Designing a minibinder for an ArsR family transcriptional regulator

The target, an ArsR family transcriptional regulator from an Actinomycetes bacterium, presents a largely helical site where aromatic and aliphatic side chains lie among charged ones. The problem for a 92-residue minibinder is to complement this mixed surface well enough to displace water. All structures and binding effects described here are computed, not measured.

Target sequence: MIAEQTHRIFWALGDETRQALLDWLVAEGKGTATELSGRLPISRQAVSRHLAEMEAAGLLSSEHVGRETIFRPSPDAFEVALTWLSRRARMWDSTLQRLKAHAEDRAQS

Starting binder sequence: SSEAEKKLKELQKLAAEFGDNGPDFYKAIIKLAKHLAIMKPLSKEKRKEANKKLDELEKLKKEIAKDPKNPEAVLEFFKVLQEFVEIVLESS

Here is the predicted structure of the unmutated complex.
Amino acid sequence: MIAEQTHRIFWALGDETRQALLDWLVAEGKGTATELSGRLPISRQAVSRHLAEMEAAGLLSSEHVGRETIFRPSPDAFEVALTWLSRRARMWDSTLQRLKAHAEDRAQS
Amino acid sequence: SSEAEKKLKELQKLAAEFGDNGPDFYKAIIKLAKHLAIMKPLSKEKRKEANKKLDELEKLKKEIAKDPKNPEAVLEFFKVLQEFVEIVLESS
């Protein structure tokens, strides 16, 4: 579940356009497809598709207000993904330190 | 040991798997970290500490680019990432 969510987030960020959309949304706090299409050299249809993919990956949340959909970055998803990645490396740290120490001992003797 | 070798291979696989799926896996991690720091209300002191960790992550990303199979650089990257997360999430 968390591993799958983390992979979906990184897959979604593999596109430079989605990275630019996220940059704008984090700076402004929120936005609509109309506002974003006015700021970027891409069609409104392409913006809408990218925003839907980012929301499906968990990077964004949305709310319907009248006929508009307002997108916001989701800091909780960023926290979960970064925490999960950092904890995986921690699980292997002691093993790698032992391997490193062993290799250094052999080289010095 | 066999267990140590298995864990090393798993770490190397993780680094390679995400690096092959898009631009730069480590670049994406740093972008997410920078965005998190922007969105969280950090004191001036904690923001300085977080930015220092982000600079360290950038340096380690460059080291990994030079030697992508270096387990020490990859492990250190995620250790520094953990320190960054602790600063940001434990701030008031």
């Amino acid at each position: 579940m968390i591993a799958e969510q983390t992979h979906r987030i990184f897959w979604a960020l593999g596109d430079e356009t989605r990275q630019a959309l996220l940059d704008w949304l984090v700076a402004e706090g929120k936005g609509t497809a109309t506002e974003l299409s006015g700021r970027l050299p891409i069609s409104r249809q392409a913006v809408s598709r990218h925003l839907a993919e980012m929301e499906a990956a968990g990077l964004l949340s949305s709310e319907h207000v009248g006929r508009e959909t307002i997108f916001r970055p989701s800091p909780d998803a960023f926290e979960v993904a970064l925490t999960w990645l950092s904890r995986r490396a921690r699980m292997w740290d002691s093993t790698l330190q032992r391997l490193k120490a062993h290799a250094e001992d052999r080289a010095q003797s | 040991s066999s267990e140590a070798e298995k864990k090393l291979k798993e770490l190397q696989k993780l680094a390679a798997e995400f690096g092959d799926n898009g631009p730069d896996f480590y670049k994406a991690i740093i972008k997410l970290a920078k965005h998190l720091a922007i969105m969280k209300p950090l004191s001036k002191e904690k923001r300085k500490e977080a930015n220092k960790k982000l600079d360290e992550l950038e340096k380690l990303k460059k080291e990994i680019a030079k030697d992508p199979k270096n387990p020490e650089a990859v492990l250190e990257f995620f250790k520094v990432l953990q320190e960054f997360v602790e600063i940001v999430l434990e701030s008031s």

Every replacement is made in the binder. Each design is compared with the baseline, the best design so far, and its replacements are carried forward only if predicted binding improves.

1. Does L to M at position 89 improve complementarity with the target? Prediction: No, binding is essentially unchanged. In helix 4, methionine lies against target E79 just as leucine does, so the more flexible side chain appears to add nothing.

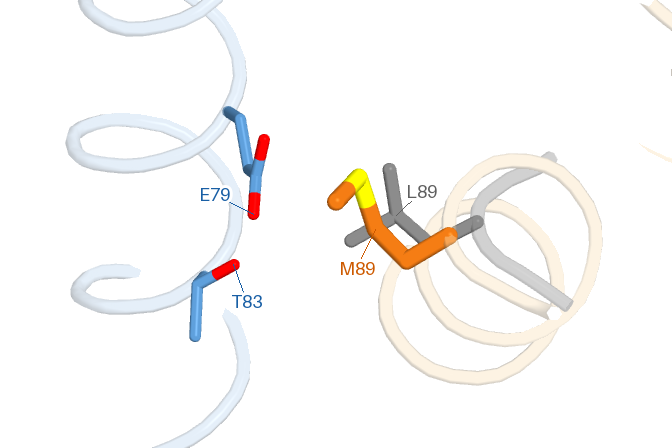
L to M at position 89 near target E79 and T83, with the old side chain gray, the new one orange and target residues blue. Here and below, any dashes link polar atoms that lie close in one sampled model; the text counts only contacts that most of the models share.

2. Does the design with L to I at position 75 retain, exceed or fall short of baseline binding? Prediction: It retains it. This helix 4 residue keeps target L96 and exchanges target D93 for W92, apparently an even trade.

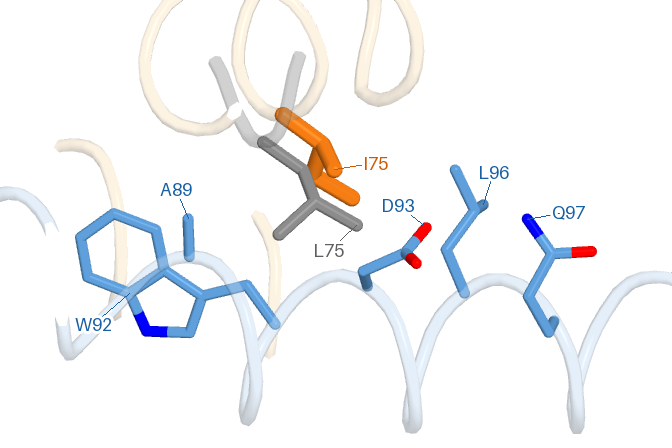
L to I at position 75, with target W92, D93 and L96.

3. Is the design with L to W at position 75 a stronger binder than the baseline? Prediction: No, about equivalent. Tryptophan meets the same target residues as leucine, D93 and L96, and its large ring finds no additional partner.

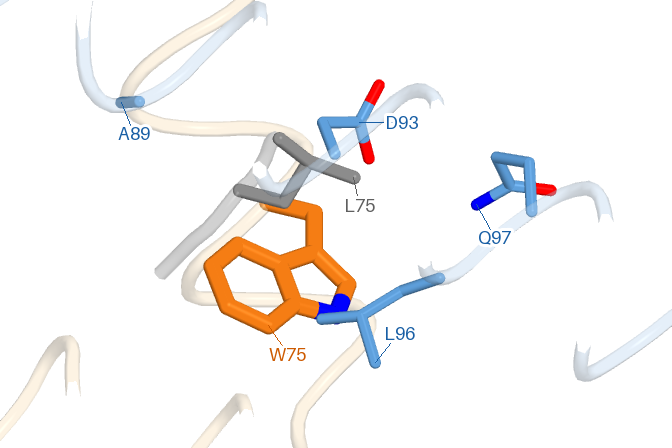
L to W at position 75, beside target D93 and L96.

4. Should L to N at position 36 go into affinity maturation? Prediction: No; it seems to undermine binding severely. The helix 2 leucine rests against target F78, E79 and L82, whereas the asparagine design cannot be placed reliably on the target. A polar amide is probably a poor substitute against this largely nonpolar patch.

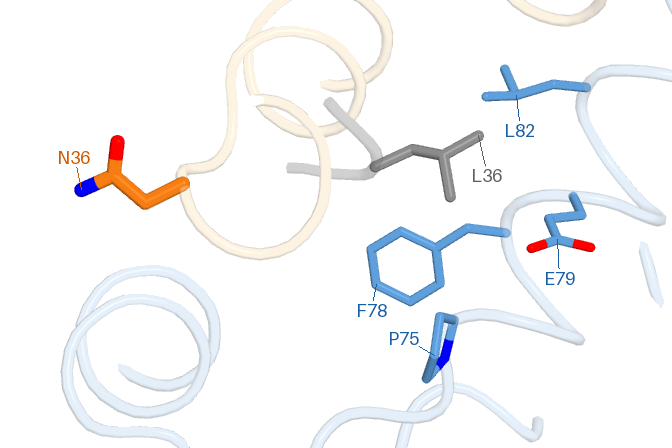
L to N at position 36, laid onto the baseline pose near target F78, E79 and L82.

5. Does L to E at position 32 improve the fit to the target? Prediction: No, binding worsens greatly. From helix 2, leucine reaches into a hydrophobic cluster of target I9, F10, L13, F78 and L82. With glutamate, no dependable bound arrangement emerges, plausibly because burying a carboxylate there is costly.

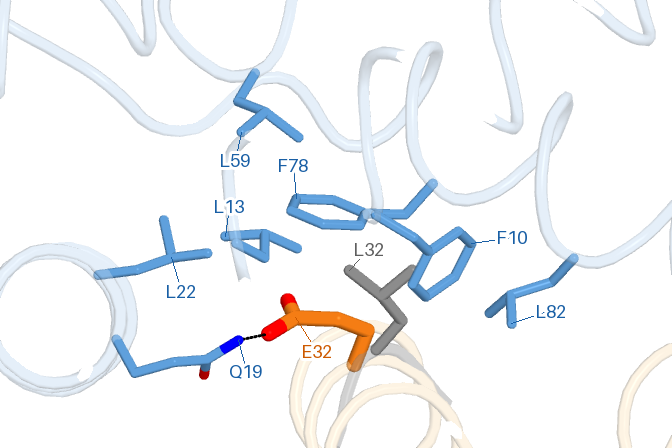
L to E at position 32, among target F10, L13, F78 and L82.

6. With K to I at position 40, does binding match, exceed or fall short of the baseline? Prediction: It falls short. The loop lysine forms a salt bridge with target E79, while isoleucine only grazes target P75 and E79. Losing the charge pair is a likely cause, although binder F18 also loses contact with target H7.

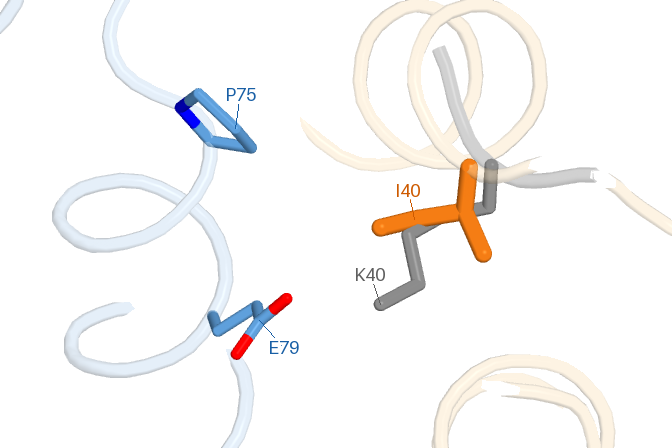
K to I at position 40, with target P75 and E79.

7. Does E to R at position 17 make a stronger binder? Prediction: No, an equivalent one. In helix 1, glutamate brushes target H7, while arginine settles against target W11. Binder A4 gains target T95, and binder F18 trades target H7 for G14, with no evident net benefit.

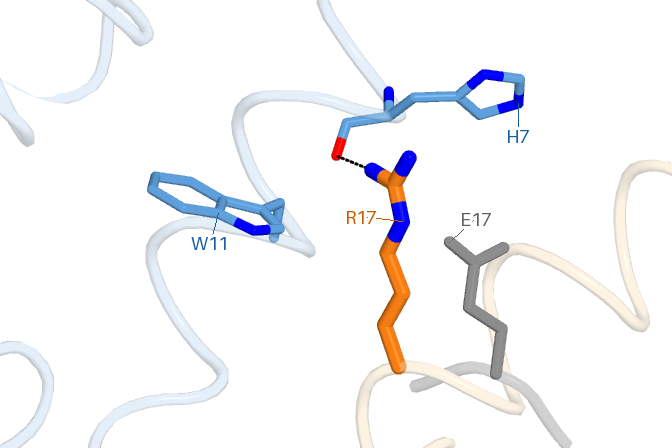
E to R at position 17 near target H7 and W11, with the old binder laid onto the new pose.

8. Should A to E at position 4, K to A at position 6, I to V at position 29 and I to V at position 87 advance together? Prediction: There is no need; binding seems unaffected. In helix 2, valine 29 keeps target F10 but loses target L85, and in helix 1, position 4 loosens its contact with target L99. Positions 6 and 87 have no lasting target contact before or after. The starting design remains the baseline.

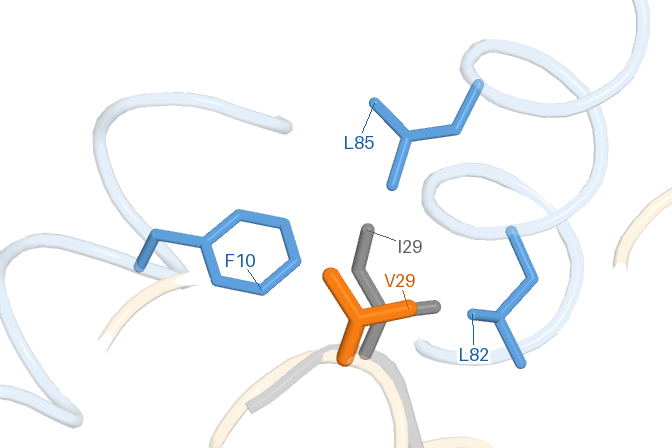
I to V at position 29, with target F10, L82 and L85.

9. Does L to R at position 32 improve complementarity at the interface? Prediction: No, binding worsens greatly. Leucine's fit among target I9, F10, L13, F78 and L82 gives way to a complex that cannot be modelled with confidence. Since both charges fare badly here, the cluster appears to need a nonpolar partner.

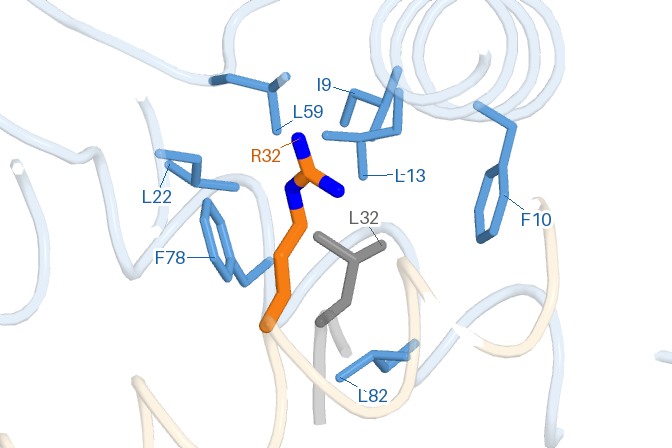
L to R at position 32, laid onto the baseline pose among target I9, F10, L13, F78 and L82.

10. Does the design with H to G at position 35 retain, exceed or fall short of baseline binding? Prediction: It exceeds it. The helix 2 histidine contacts target L22, D23, V26 and F78 and hydrogen bonds to D23, while glycine scarcely reaches V26 and F78. Lost contacts do not explain a gain, though removing a bulky polar ring may ease crowding or the cost of shedding water. This design becomes the baseline.

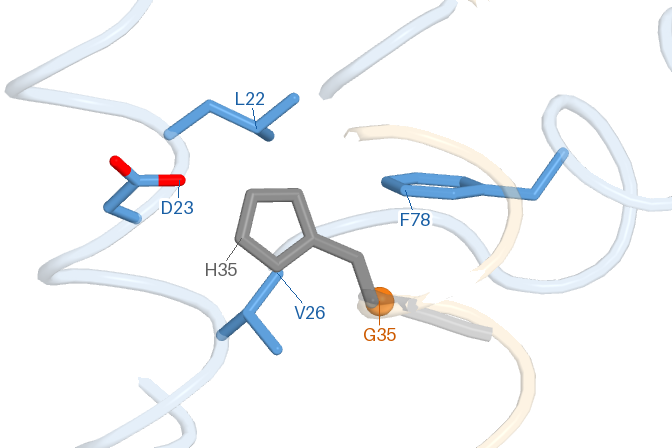
H to G at position 35, with target L22, D23, V26 and F78.

11. Is the design with L to I at position 89 a stronger binder than the baseline? Prediction: Yes, stronger. Isoleucine keeps the contact with target E79, while binder L36 gains target P75 and binder E90 forms a salt bridge with target R90. Methionine also touched E79 without benefit, on the earlier baseline, so the gain may come from adjustments around isoleucine's different shape. The replacement is carried forward.

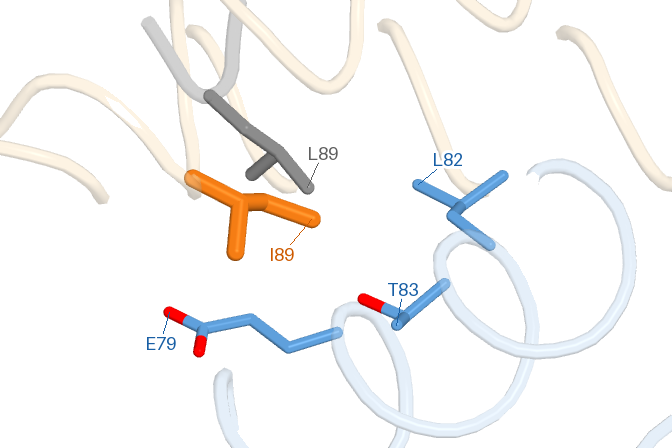
L to I at position 89, beside target E79, L82 and T83.

12. Should E to D at position 10, I to N at position 29, L to E at position 36 and L to M at position 81 go into affinity maturation? Prediction: No; together they seem to undermine binding severely. In the baseline, binder I29 meets target F10 and L85, binder L81 meets target L85, and binder E10 skims target W84. Binder L36 covers target P75, F78, E79 and L82. The new design finds no convincing placement. Glutamate near target E79 is a reasonable suspect, given design 4, but its effect is not isolated.

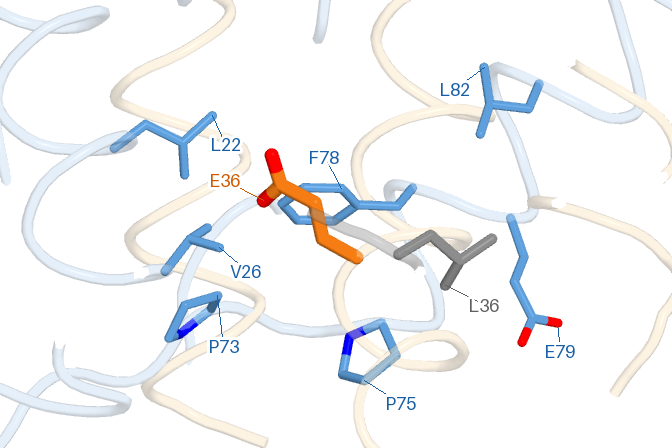
L to E at position 36, laid onto the baseline pose near target P75, F78, E79 and L82.

13. Does A to E at position 4 improve the fit to the target? Prediction: No, binding is about the same. Alanine only brushes target M91, W92 and T95 in this baseline, and glutamate makes no persistent contact, so little seems to be at stake.

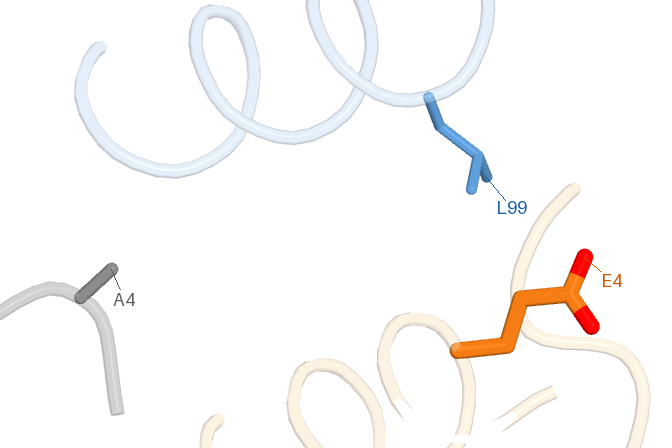
A to E at position 4 near target L99, with the old binder laid onto the new pose.

14. With L to F at position 75, does binding match, exceed or fall short of the baseline? Prediction: It matches it. The contact moves from target L96 to W92. Together with designs 2 and 3, this suggests that the position accepts hydrophobic side chains of varied size.

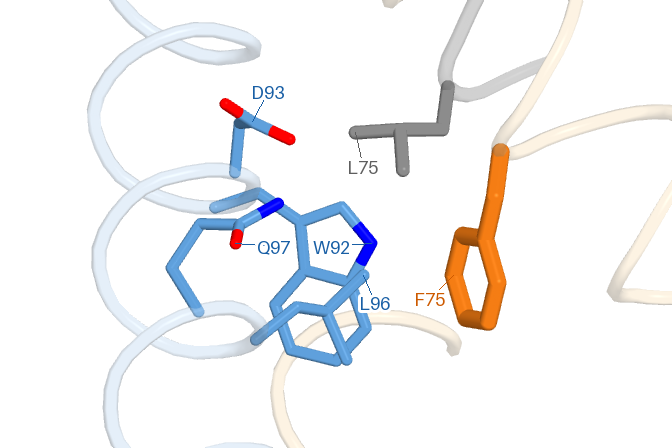
L to F at position 75, with target W92, D93 and L96.

15. Do F to L at position 18, G to S at position 19, D to G at position 20 and I to V at position 29 make a stronger binder? Prediction: Yes, stronger. Near the end of helix 1, leucine 18 contacts target H7 and F10, where phenylalanine met F10, L13 and G14. Valine 29 keeps target F10 and L85, and positions 19 and 20 still lack a steady partner. Binder F25 gains target L85, while binder E17 loses its hydrogen bond to target H7. The helix end and adjoining loop may settle differently, but no single replacement can take the credit. All four enter the baseline.

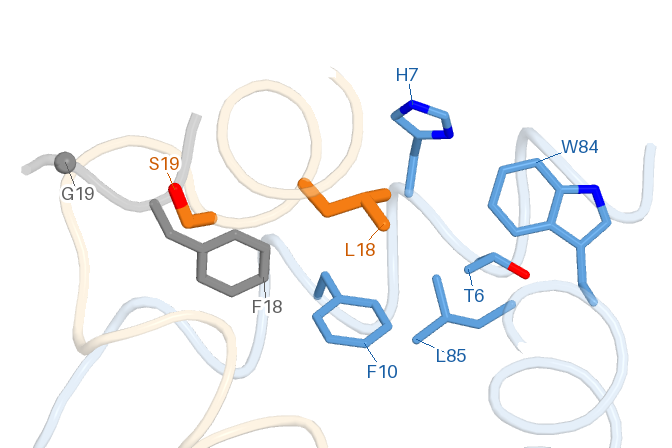
F to L at position 18 and G to S at position 19 near target H7 and F10, with the old binder laid onto the new pose.

16. Should K to Y at position 7, L to E at position 14, V to F at position 29 and I to E at position 38 advance together? Prediction: No; they seem to weaken binding greatly. Tyrosine 7 keeps target W92 and adds T95, L96 and L99. Position 14 trades packing against target W84, L85 and R88 for a salt bridge to R88 and contact with W92, including a hydrogen bond. Positions 29 and 38 keep their partners, and helix 4 gains contacts. However, binder F25 loses target F10 and L85, and binder A28 loses target L13. Disturbed hydrophobic packing may outweigh the additions.

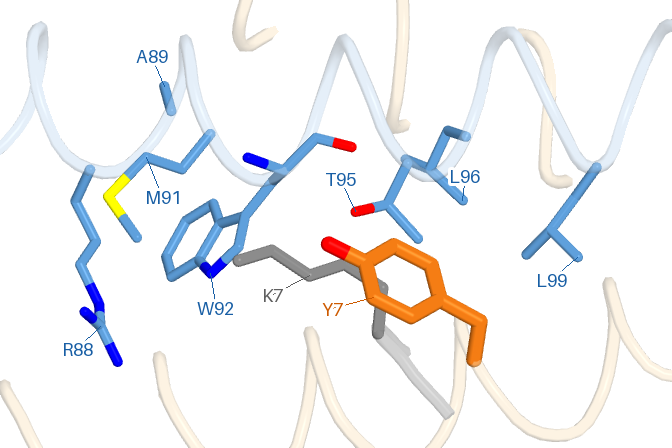
K to Y at position 7, with target W92, T95, L96 and L99.

17. Does E to R at position 10 improve complementarity with the target? Prediction: No, binding is essentially unchanged. Neither side chain holds a target contact from this helix 1 position. Binder E3 gains target L96 and binder K7 forms a salt bridge with target D93, without apparent benefit.

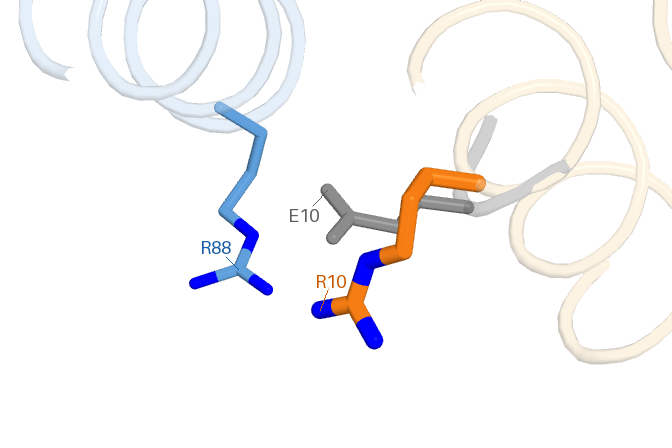
E to R at position 10, with target R88.

18. Does the design with E to D at position 3, L to R at position 14, V to T at position 29 and L to V at position 36 retain, exceed or fall short of baseline binding? Prediction: It falls far short. Arginine 14 gives up packing against target W84, L85 and R88 and puts a like charge near R88. Threonine 29 loses target L85, valine 36 loses target P75, and position 3 loses faint contacts, although binder I89 gains target L82. Repulsion and thinner packing may both contribute.

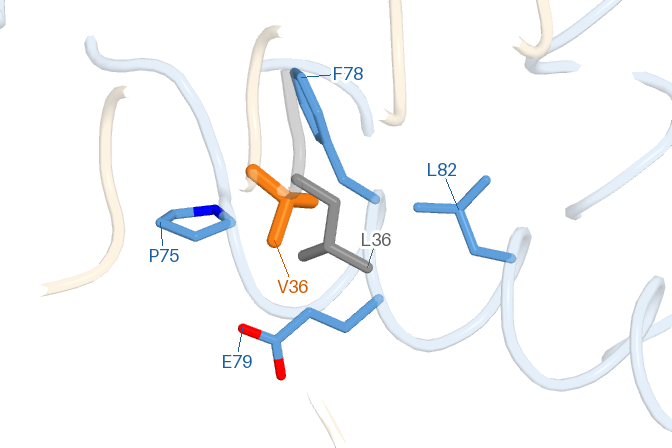
L to V at position 36, with target P75, F78, E79 and L82.

Design 15 is the best overall, with predicted binding far better than that of the start. It carries the new residues L18, S19, G20, V29, G35 and I89.

Final binder sequence: SSEAEKKLKELQKLAAELSGNGPDFYKAVIKLAKGLAIMKPLSKEKRKEANKKLDELEKLKKEIAKDPKNPEAVLEFFKVLQEFVEIVIESS

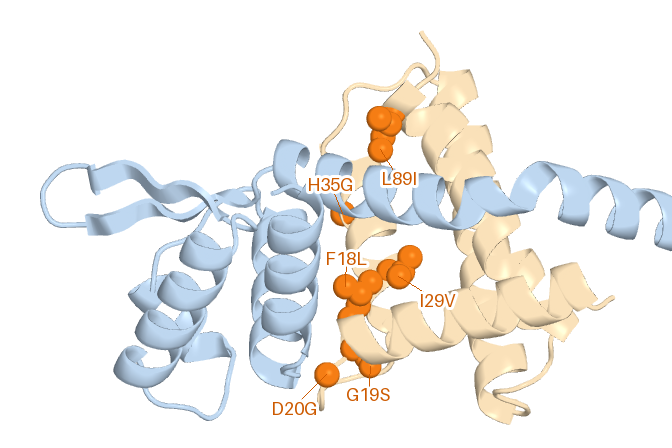
The final complex, with the target pale blue, the binder pale orange and side chains that differ from the start as orange spheres.

The predictions favor a hydrophobic face centered on binder helix 2: leucine at position 32 for the cluster around target F10, L13 and F78, and leucine at position 36 against target P75, F78 and L82. Binder L14, L18, F25 and valine or isoleucine at position 29 extend this face over target F10 and L85. They also favor glycine over histidine at position 35, isoleucine at position 89, and lysine at position 40 to pair with target E79. Positions 4, 10, 17 and 75 tolerate the single replacements tried.

The predictions argue against charge at position 32 and polar side chains at position 36. Charge at position 14 and polar or bulky residues at position 29 also look unfavorable, though that evidence comes only from combined replacements.